Mutating a nanobody against a bacterial Knr4/Smi1-like protein

The target is a bacterial protein containing a Knr4/Smi1-like domain. The site is formed largely by loops, with neighboring strands and helices, and mixes hydrophobic side chains, acidic groups and accessible backbone. All structures here are computed, and the binding outcomes are predictions drawn from them rather than measurements.

Target sequence: MSIVERIKKIEELDTNLKGGASEEQIIRAEKRLELKFPEEYKDYVKEFGAISFLGNEWTGLNVDGYLNVVNMTEEERALNEFFPKKYFVIENIGVDRMLVISDEKGKIYTIQYDKKELICNSLSEYLDICLEEN

Starting nanobody: QVQLQESGGGLVQPGGSLRLSCAASGFSISIYIMSWVRQAPGEGREWVSSIYPRLNATWYADSVKGRFTIARDNVKNTLYLLMDSLKSDDTAVYYCAKQRGHGRPNDYDYWGQGTQVTVSS

In silico complex, binder last:
């Protein structure tokens, strides 16, 4: 099942947006951030722009403000000298500088100051984490 | 309706221990970031510790690292703060708080009433 189809099934999904991002918006964002988005991230932003659910607020495109992935990633690159090149922010956890970030292959990490840790291998697996009852 | 109720505070000597509890209703503590925040007399609120089970993450203020432990019981829907090696500087009202959502530090939408901890020789 695609990540788009899985997101559509989330019960308390809030997209609160102007809809999905255009291909031109994606290309401009990639150029500005100097990276290539993984396919699942592109599929997600094309369909939804950005989403919120169960306390999670994912970055995206076609959205204004801090949830815009270009805005969020550029701000965090400036604030953290250890922020690695060719990564972008999926979600700002909002506690003690912890971020959820992705590389160009779609692997997902936390970063906090100089500590980076792989937590899963795709945005789909990160969605699994966001939906789990622990 | 969301409610948080702290308990377990009291008077203790320096070096002593206490366990605070926060019973939550109206939401699952496993979904949201949950925090302990304290306020000493005449001072502002000071963040103490947070837990987010989905990322297997706990956080502590430098002033309490190694002495305090945040924990949870999902069956009872209860948050805990285990406090060891207490010092007079730990004297405060301790609040349990639910974070509204991610990405907004210190953006708590629900608070408990607080429980008093007094560390006095």
């Amino acid at each position: 099942m695609s990540i788009v189809e899985r997101i559509k099934k989330i019960e308390e999904l809030d997209t609160n947006l102007k809809g999905g991002a255009s291909e031109e918006q994606i290309i401009r964002a990639e150029k500005r951030l100097e990276l290539k988005f993984p396919e699942e991230y592109k599929d997600y932003v094309k369909e939804f722009g950005a989403i919120s659910f169960l306390g999670n607020e994912w970055t995206g495109l076609n959205v204004d403000g801090y949830l815009n992935v270009v805005n969020m990633t550029e701000e965090e690159r400036a604030l953290n000298e250890f922020f690695p090149k060719k990564y972008f922010v999926i979600e700002n956890i909002g506690v003690d500088r912890m971020l959820v970030i992705s590389d160009e292959k779609g692997k997902i990490y936390t970063i906090q100051y100089d500590k980076k840790e792989l937590i899963c291998n795709s945005l789909s697996e990160y969605l699994d984490i966001c939906l789990e009852e622990n | 309706q969301v409610q948080l109720q702290e308990s377990g505070g009291g008077l203790v000597q320096p070096g002593g221990s206490l366990r605070l509890s926060c019973a939550a209703s109206g939401f699952s503590i496993s979904i949201y970031i949950m925090s302990w925040v304290r306020q000493a007399p005449g001072e502002g609120r000071e963040w103490v510790s947070s837990i987010y089970p989905r990322l297997n993450a706990t956080w502590y203020a430098d002033s309490v690292k190694g002495r305090f432990t945040i924990a949870r019981d999902n069956v009872k829907n209860t948050l805990y703060l285990l406090m060891d090696s207490l010092k007079s500087d730990d004297t405060a009202v301790y609040y349990c708080a639910k974070q509204r959502g991610h990405g907004r530090p210190n953006d708590y939408d629900y608070w408990g009433q607080g429980t008093q901890v007094t560390v006095s020789s």

Numbering is sequential along each chain, not by an antibody scheme. The binder's CDR1 loop lies against target Leu54 and Gly55, CDR2 spans the Ile93 patch and the helix residue Cys130, and CDR3 runs beside Gly55 and Glu91 to Gly94. Each variant is compared with the parent, the best design so far.

The first variant is Leu55→Arg in CDR2, where the leucine rests on target Ile93. It is expected to be a much weaker binder and has no reliable pose. A long, charged side chain probably suits this hydrophobic contact poorly, and Leu55 stays.

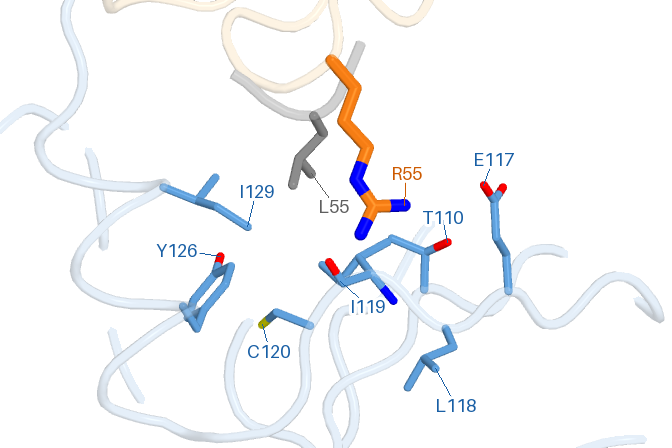
Leu55→Arg overlaid on the parent's pose near target Ile119, Tyr126 and Ile129, with the old side chain gray, the new one orange and target residues blue. The close-ups each come from a single predicted structure, whose polar contacts are dashed; the discussion ignores those that don't recur across predictions.

Next comes binder Arg54→Tyr. The arginine lies against target Cys130 and hydrogen-bonds to the backbone of Cys130 and Glu132. The mutation is expected to hurt badly. The complex becomes uncertain, perhaps because a rigid ring cannot reach the backbone as a flexible, positively charged chain does.

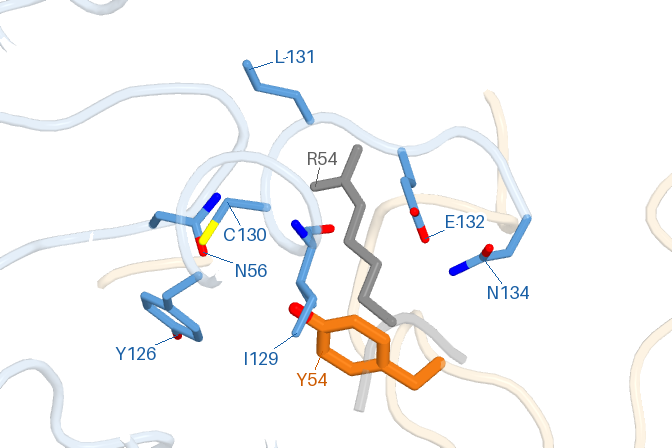
Arg54→Tyr overlaid on the parent's pose beside target Cys130 and Glu132.

Arg54→Thr replaces the same backbone-binding arginine with a small polar residue. Much weaker binding is expected, and no convincing pose emerges. Threonine can donate a hydrogen bond, but it is uncharged and likely too short to span the gap.

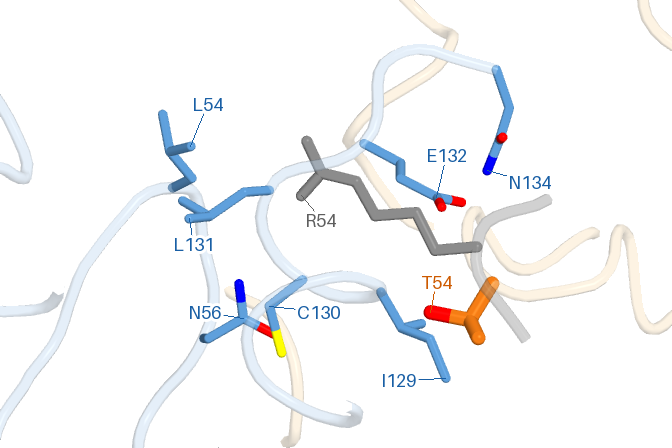
Arg54→Thr placed on the parent's pose near target Asn56, Cys130 and Glu132.

In CDR3, Pro105→Asn changes a residue that touches target Gly94. Binding is expected to be about the same. The asparagine finds no lasting partner, which suggests that the proline's contact contributes little. The parent keeps Pro105.

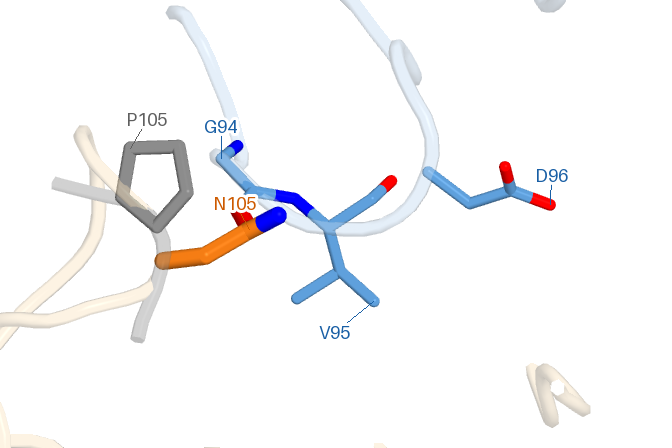
Pro105→Asn beside target Gly94, Val95 and Asp96.

Arg54→Glu reverses the charge on the binder residue that reaches the backbone of target Cys130 and Glu132. This is expected to hurt severely, leaving the binder without a dependable placement. A carboxylate cannot donate hydrogen bonds to backbone carbonyls, and the nearby Glu132 may repel it.

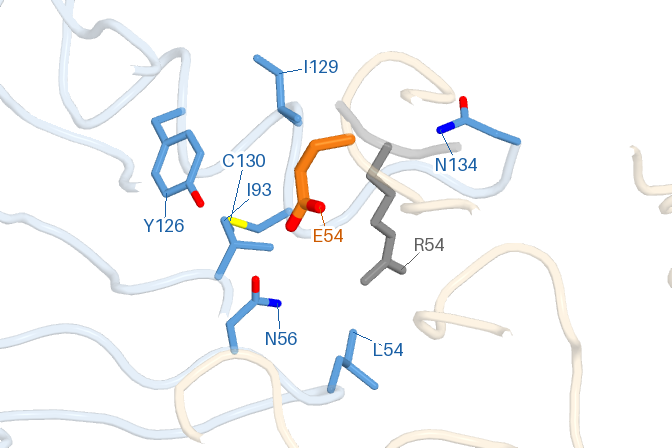
Arg54→Glu overlaid on the parent's pose near target Asn56, Ile129 and Cys130.

Arg54→Lys puts a different positive group at those same backbone contacts. The variant is expected to be a stronger binder and becomes the parent. Lysine still lies against target Cys130 and bonds to its backbone, although the Glu132 bond is gone. Taken with tyrosine, threonine and glutamate, this suggests a need for a long, flexible cation, with lysine's compact tip perhaps fitting better than arginine's.

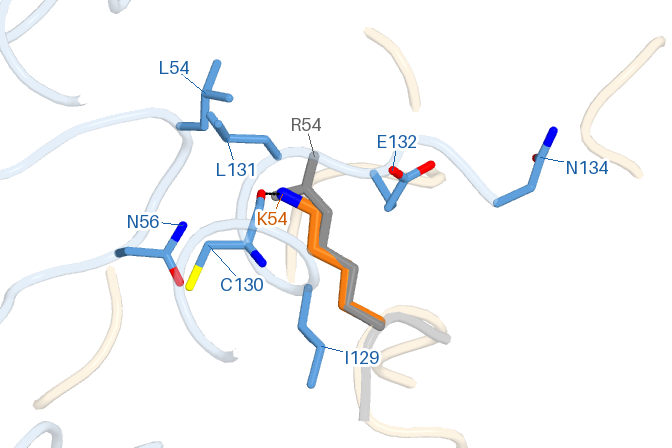
Arg54→Lys among target Leu54, Asn56, Cys130 and Glu132.

Tyr32→Asn, in CDR1, replaces a ring that covers target Leu54 and Gly55. A far weaker binder is expected, with no well-defined pose. The small amide probably cannot supply the broad surface that tyrosine lays over this loop, so Tyr32 remains.

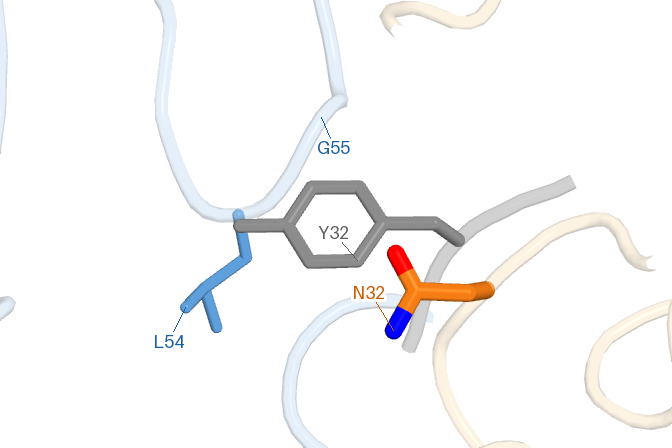
Tyr32→Asn next to target Leu54 and Gly55.

His102→Val alters CDR3. The histidine touches target Gly55, Asn56, Glu91 and Ile93, hydrogen-bonds to Glu91, and pairs backbone to backbone with Gly55. The mutation is expected to help and is carried forward. Valine loses the Glu91 hydrogen bond but keeps the backbone pairing and the packing against Glu91 and Ile93. Elsewhere, binder Ser30 and the Ile31 backbone gain hydrogen bonds to target Glu132, binder Tyr52 meets Ile93, and Ile31 leaves target Glu133. A compact hydrophobic residue may let the other loops settle more favorably.

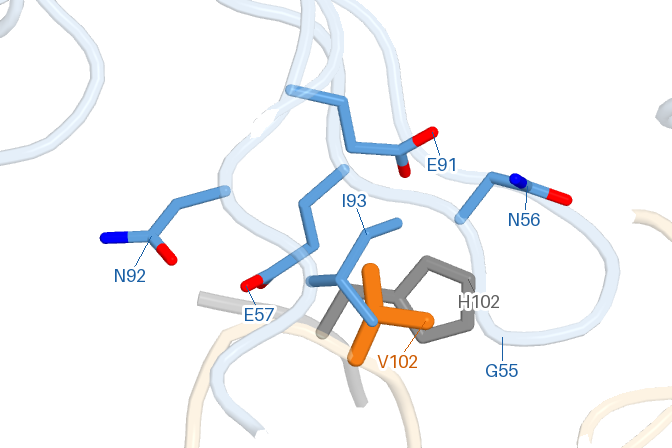
His102→Val with target Gly55, Asn56, Glu91 and Ile93.

Gly103→Ile adds a side chain where the binder's backbone hydrogen-bonds to that of target Asn92 and Ile93. It is expected to hurt greatly, and the binder cannot be placed with confidence. Branching so close to the main chain may disturb the pairing.

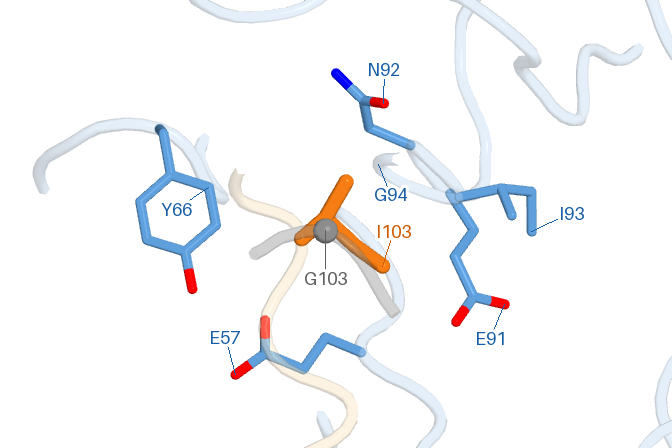
Gly103→Ile near target Tyr66, Asn92 and Ile93.

Gly103→Tyr puts an aromatic residue in place of that backbone-paired glycine. Stronger binding is expected, and this variant is the new parent. Tyrosine preserves the bonds to target Asn92 and Ile93 while nestling against Tyr66, Met72 and Asn92. Binder Val102 also gains contact with target Asn56 and Glu57, and binder Arg104 hydrogen-bonds to Tyr66. The ring apparently reaches surface that glycine leaves uncovered, without crowding the backbone.

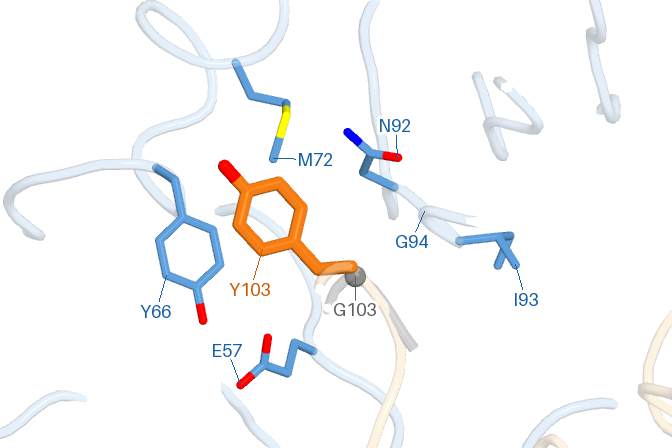
Gly103→Tyr with target Tyr66, Met72, Asn92 and Ile93.

Gly101→Ser enlarges a CDR3 residue that only grazes target Gly55. The result is expected to be a weaker binder, so Gly101 stays. Serine contacts Gly55 and Glu57, which does not explain the loss; the loop may need glycine's flexibility or small size.

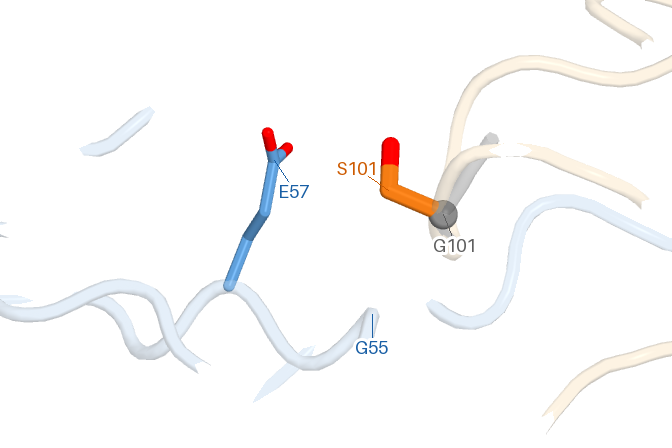
Gly101→Ser beside target Gly55 and Glu57.

Ile31→Gly strips the side chain from a CDR1 residue that leans on target Leu54 and bonds through its backbone to Glu132. This is expected to hurt sharply, and no trustworthy pose results. Lost hydrophobic contact and a looser loop are both plausible causes. Ile31 is retained.

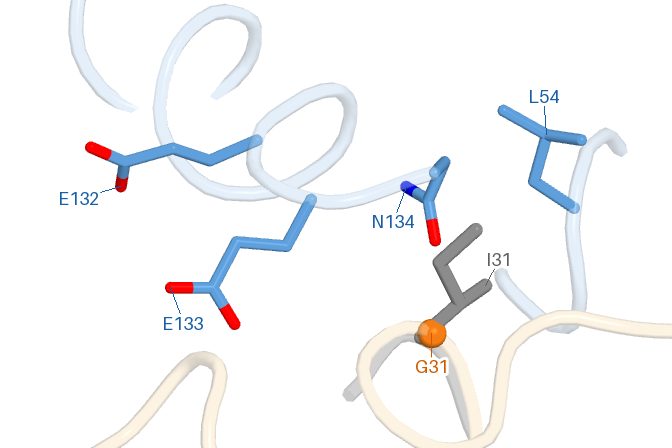
Ile31→Gly near target Leu54 and Glu132.

Val102→His restores the binder's original residue, now beside Tyr103. The valine touches target Asn56, Glu57, Glu91 and Ile93 and pairs with the Gly55 backbone. The variant is expected to be a much weaker binder and is set aside. Histidine bonds to Glu91 and the Gly55 backbone, but Tyr103 loses its backbone bonds to target Asn92 and Ile93, and binder Arg104 loses a salt bridge to Glu57. The larger residue seems to gain its polar contact at its neighbors' expense.

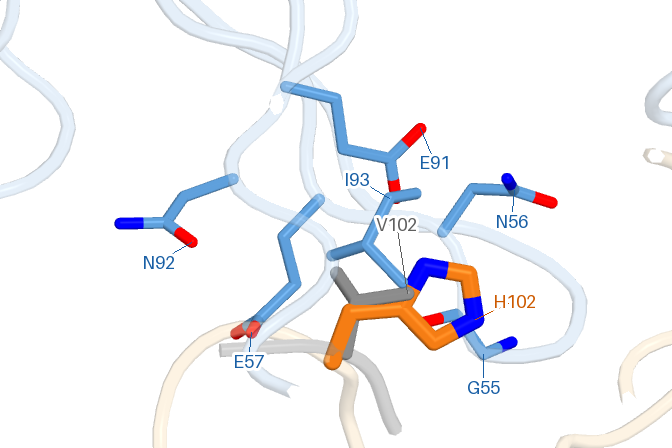
Val102→His among target Gly55, Glu57, Glu91, Asn92 and Ile93.

Tyr103→Phe removes the hydroxyl from the binder ring that sits against target Tyr66, Met72 and Asn92. The mutation is expected to hurt a great deal. Phenylalanine keeps the Tyr66 and Asn92 contacts but loses Met72 and the backbone bond to Ile93, while binder Val102 parts from target Glu57. The hydroxyl may help seat the ring, although no hydrogen bond from it to the target is evident.

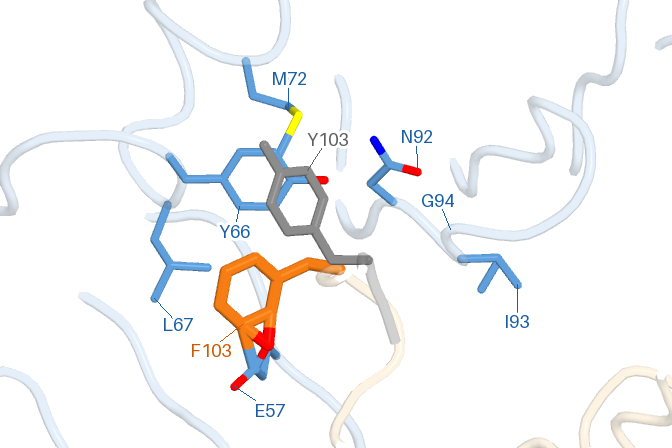
Tyr103→Phe with target Tyr66, Met72, Asn92 and Ile93.

Leu55→Tyr brings a ring to the binder's CDR2 contact with target Ile93. Far weaker binding is expected, and the pose is unresolved. Since arginine also fares poorly here, the space probably favors a nonpolar side chain of moderate size.

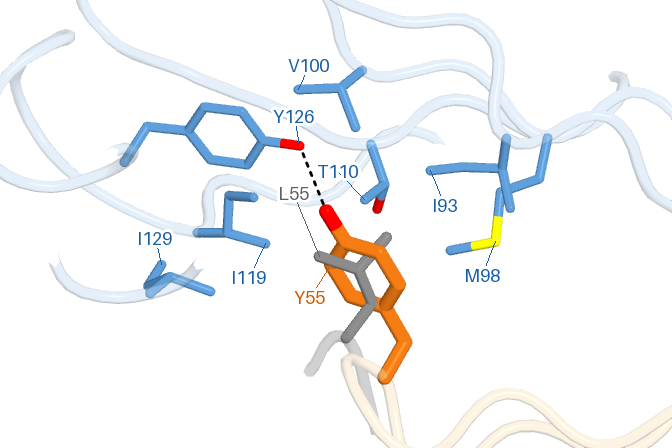
Leu55→Tyr near target Ile93, Met98, Val100 and Tyr126.

The best design overall carries Arg54→Lys, His102→Val and Gly103→Tyr. It is expected to be a much stronger binder than the starting nanobody, with moderate confidence in its modeled interface.

Final sequence: QVQLQESGGGLVQPGGSLRLSCAASGFSISIYIMSWVRQAPGEGREWVSSIYPKLNATWYADSVKGRFTIARDNVKNTLYLLMDSLKSDDTAVYYCAKQRGVYRPNDYDYWGQGTQVTVSS

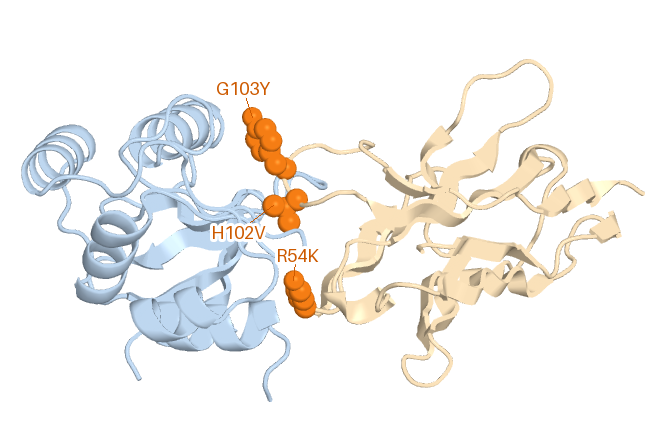
The final complex, with the target pale blue, the binder pale orange and the mutated side chains Lys54, Val102 and Tyr103 as orange spheres.

The predictions favor a binder that hydrogen-bonds to the target's backbone and surrounds those bonds with well-fitted packing. In CDR2 they favor lysine at 54, which in the final model reaches target Asn56 and the backbone of Leu54 and Cys130, and leucine at 55 against Ile93. The untested binder residues Tyr52, Ala57 and Trp59 also cover the patch from Ile93 to Met98. In CDR1, hydrophobic Ile31 and aromatic Tyr32 hold target Leu54. CDR3 does best with glycine at 101, compact valine at 102 and tyrosine at 103, while Arg104 pairs with target Glu57 and position 105 tolerates asparagine.

The predictions disfavor short, acidic or aromatic residues at binder position 54, larger or charged ones at 55, and trimming 31 or 32. In CDR3 they argue against serine at 101, histidine at 102, and isoleucine or phenylalanine at 103.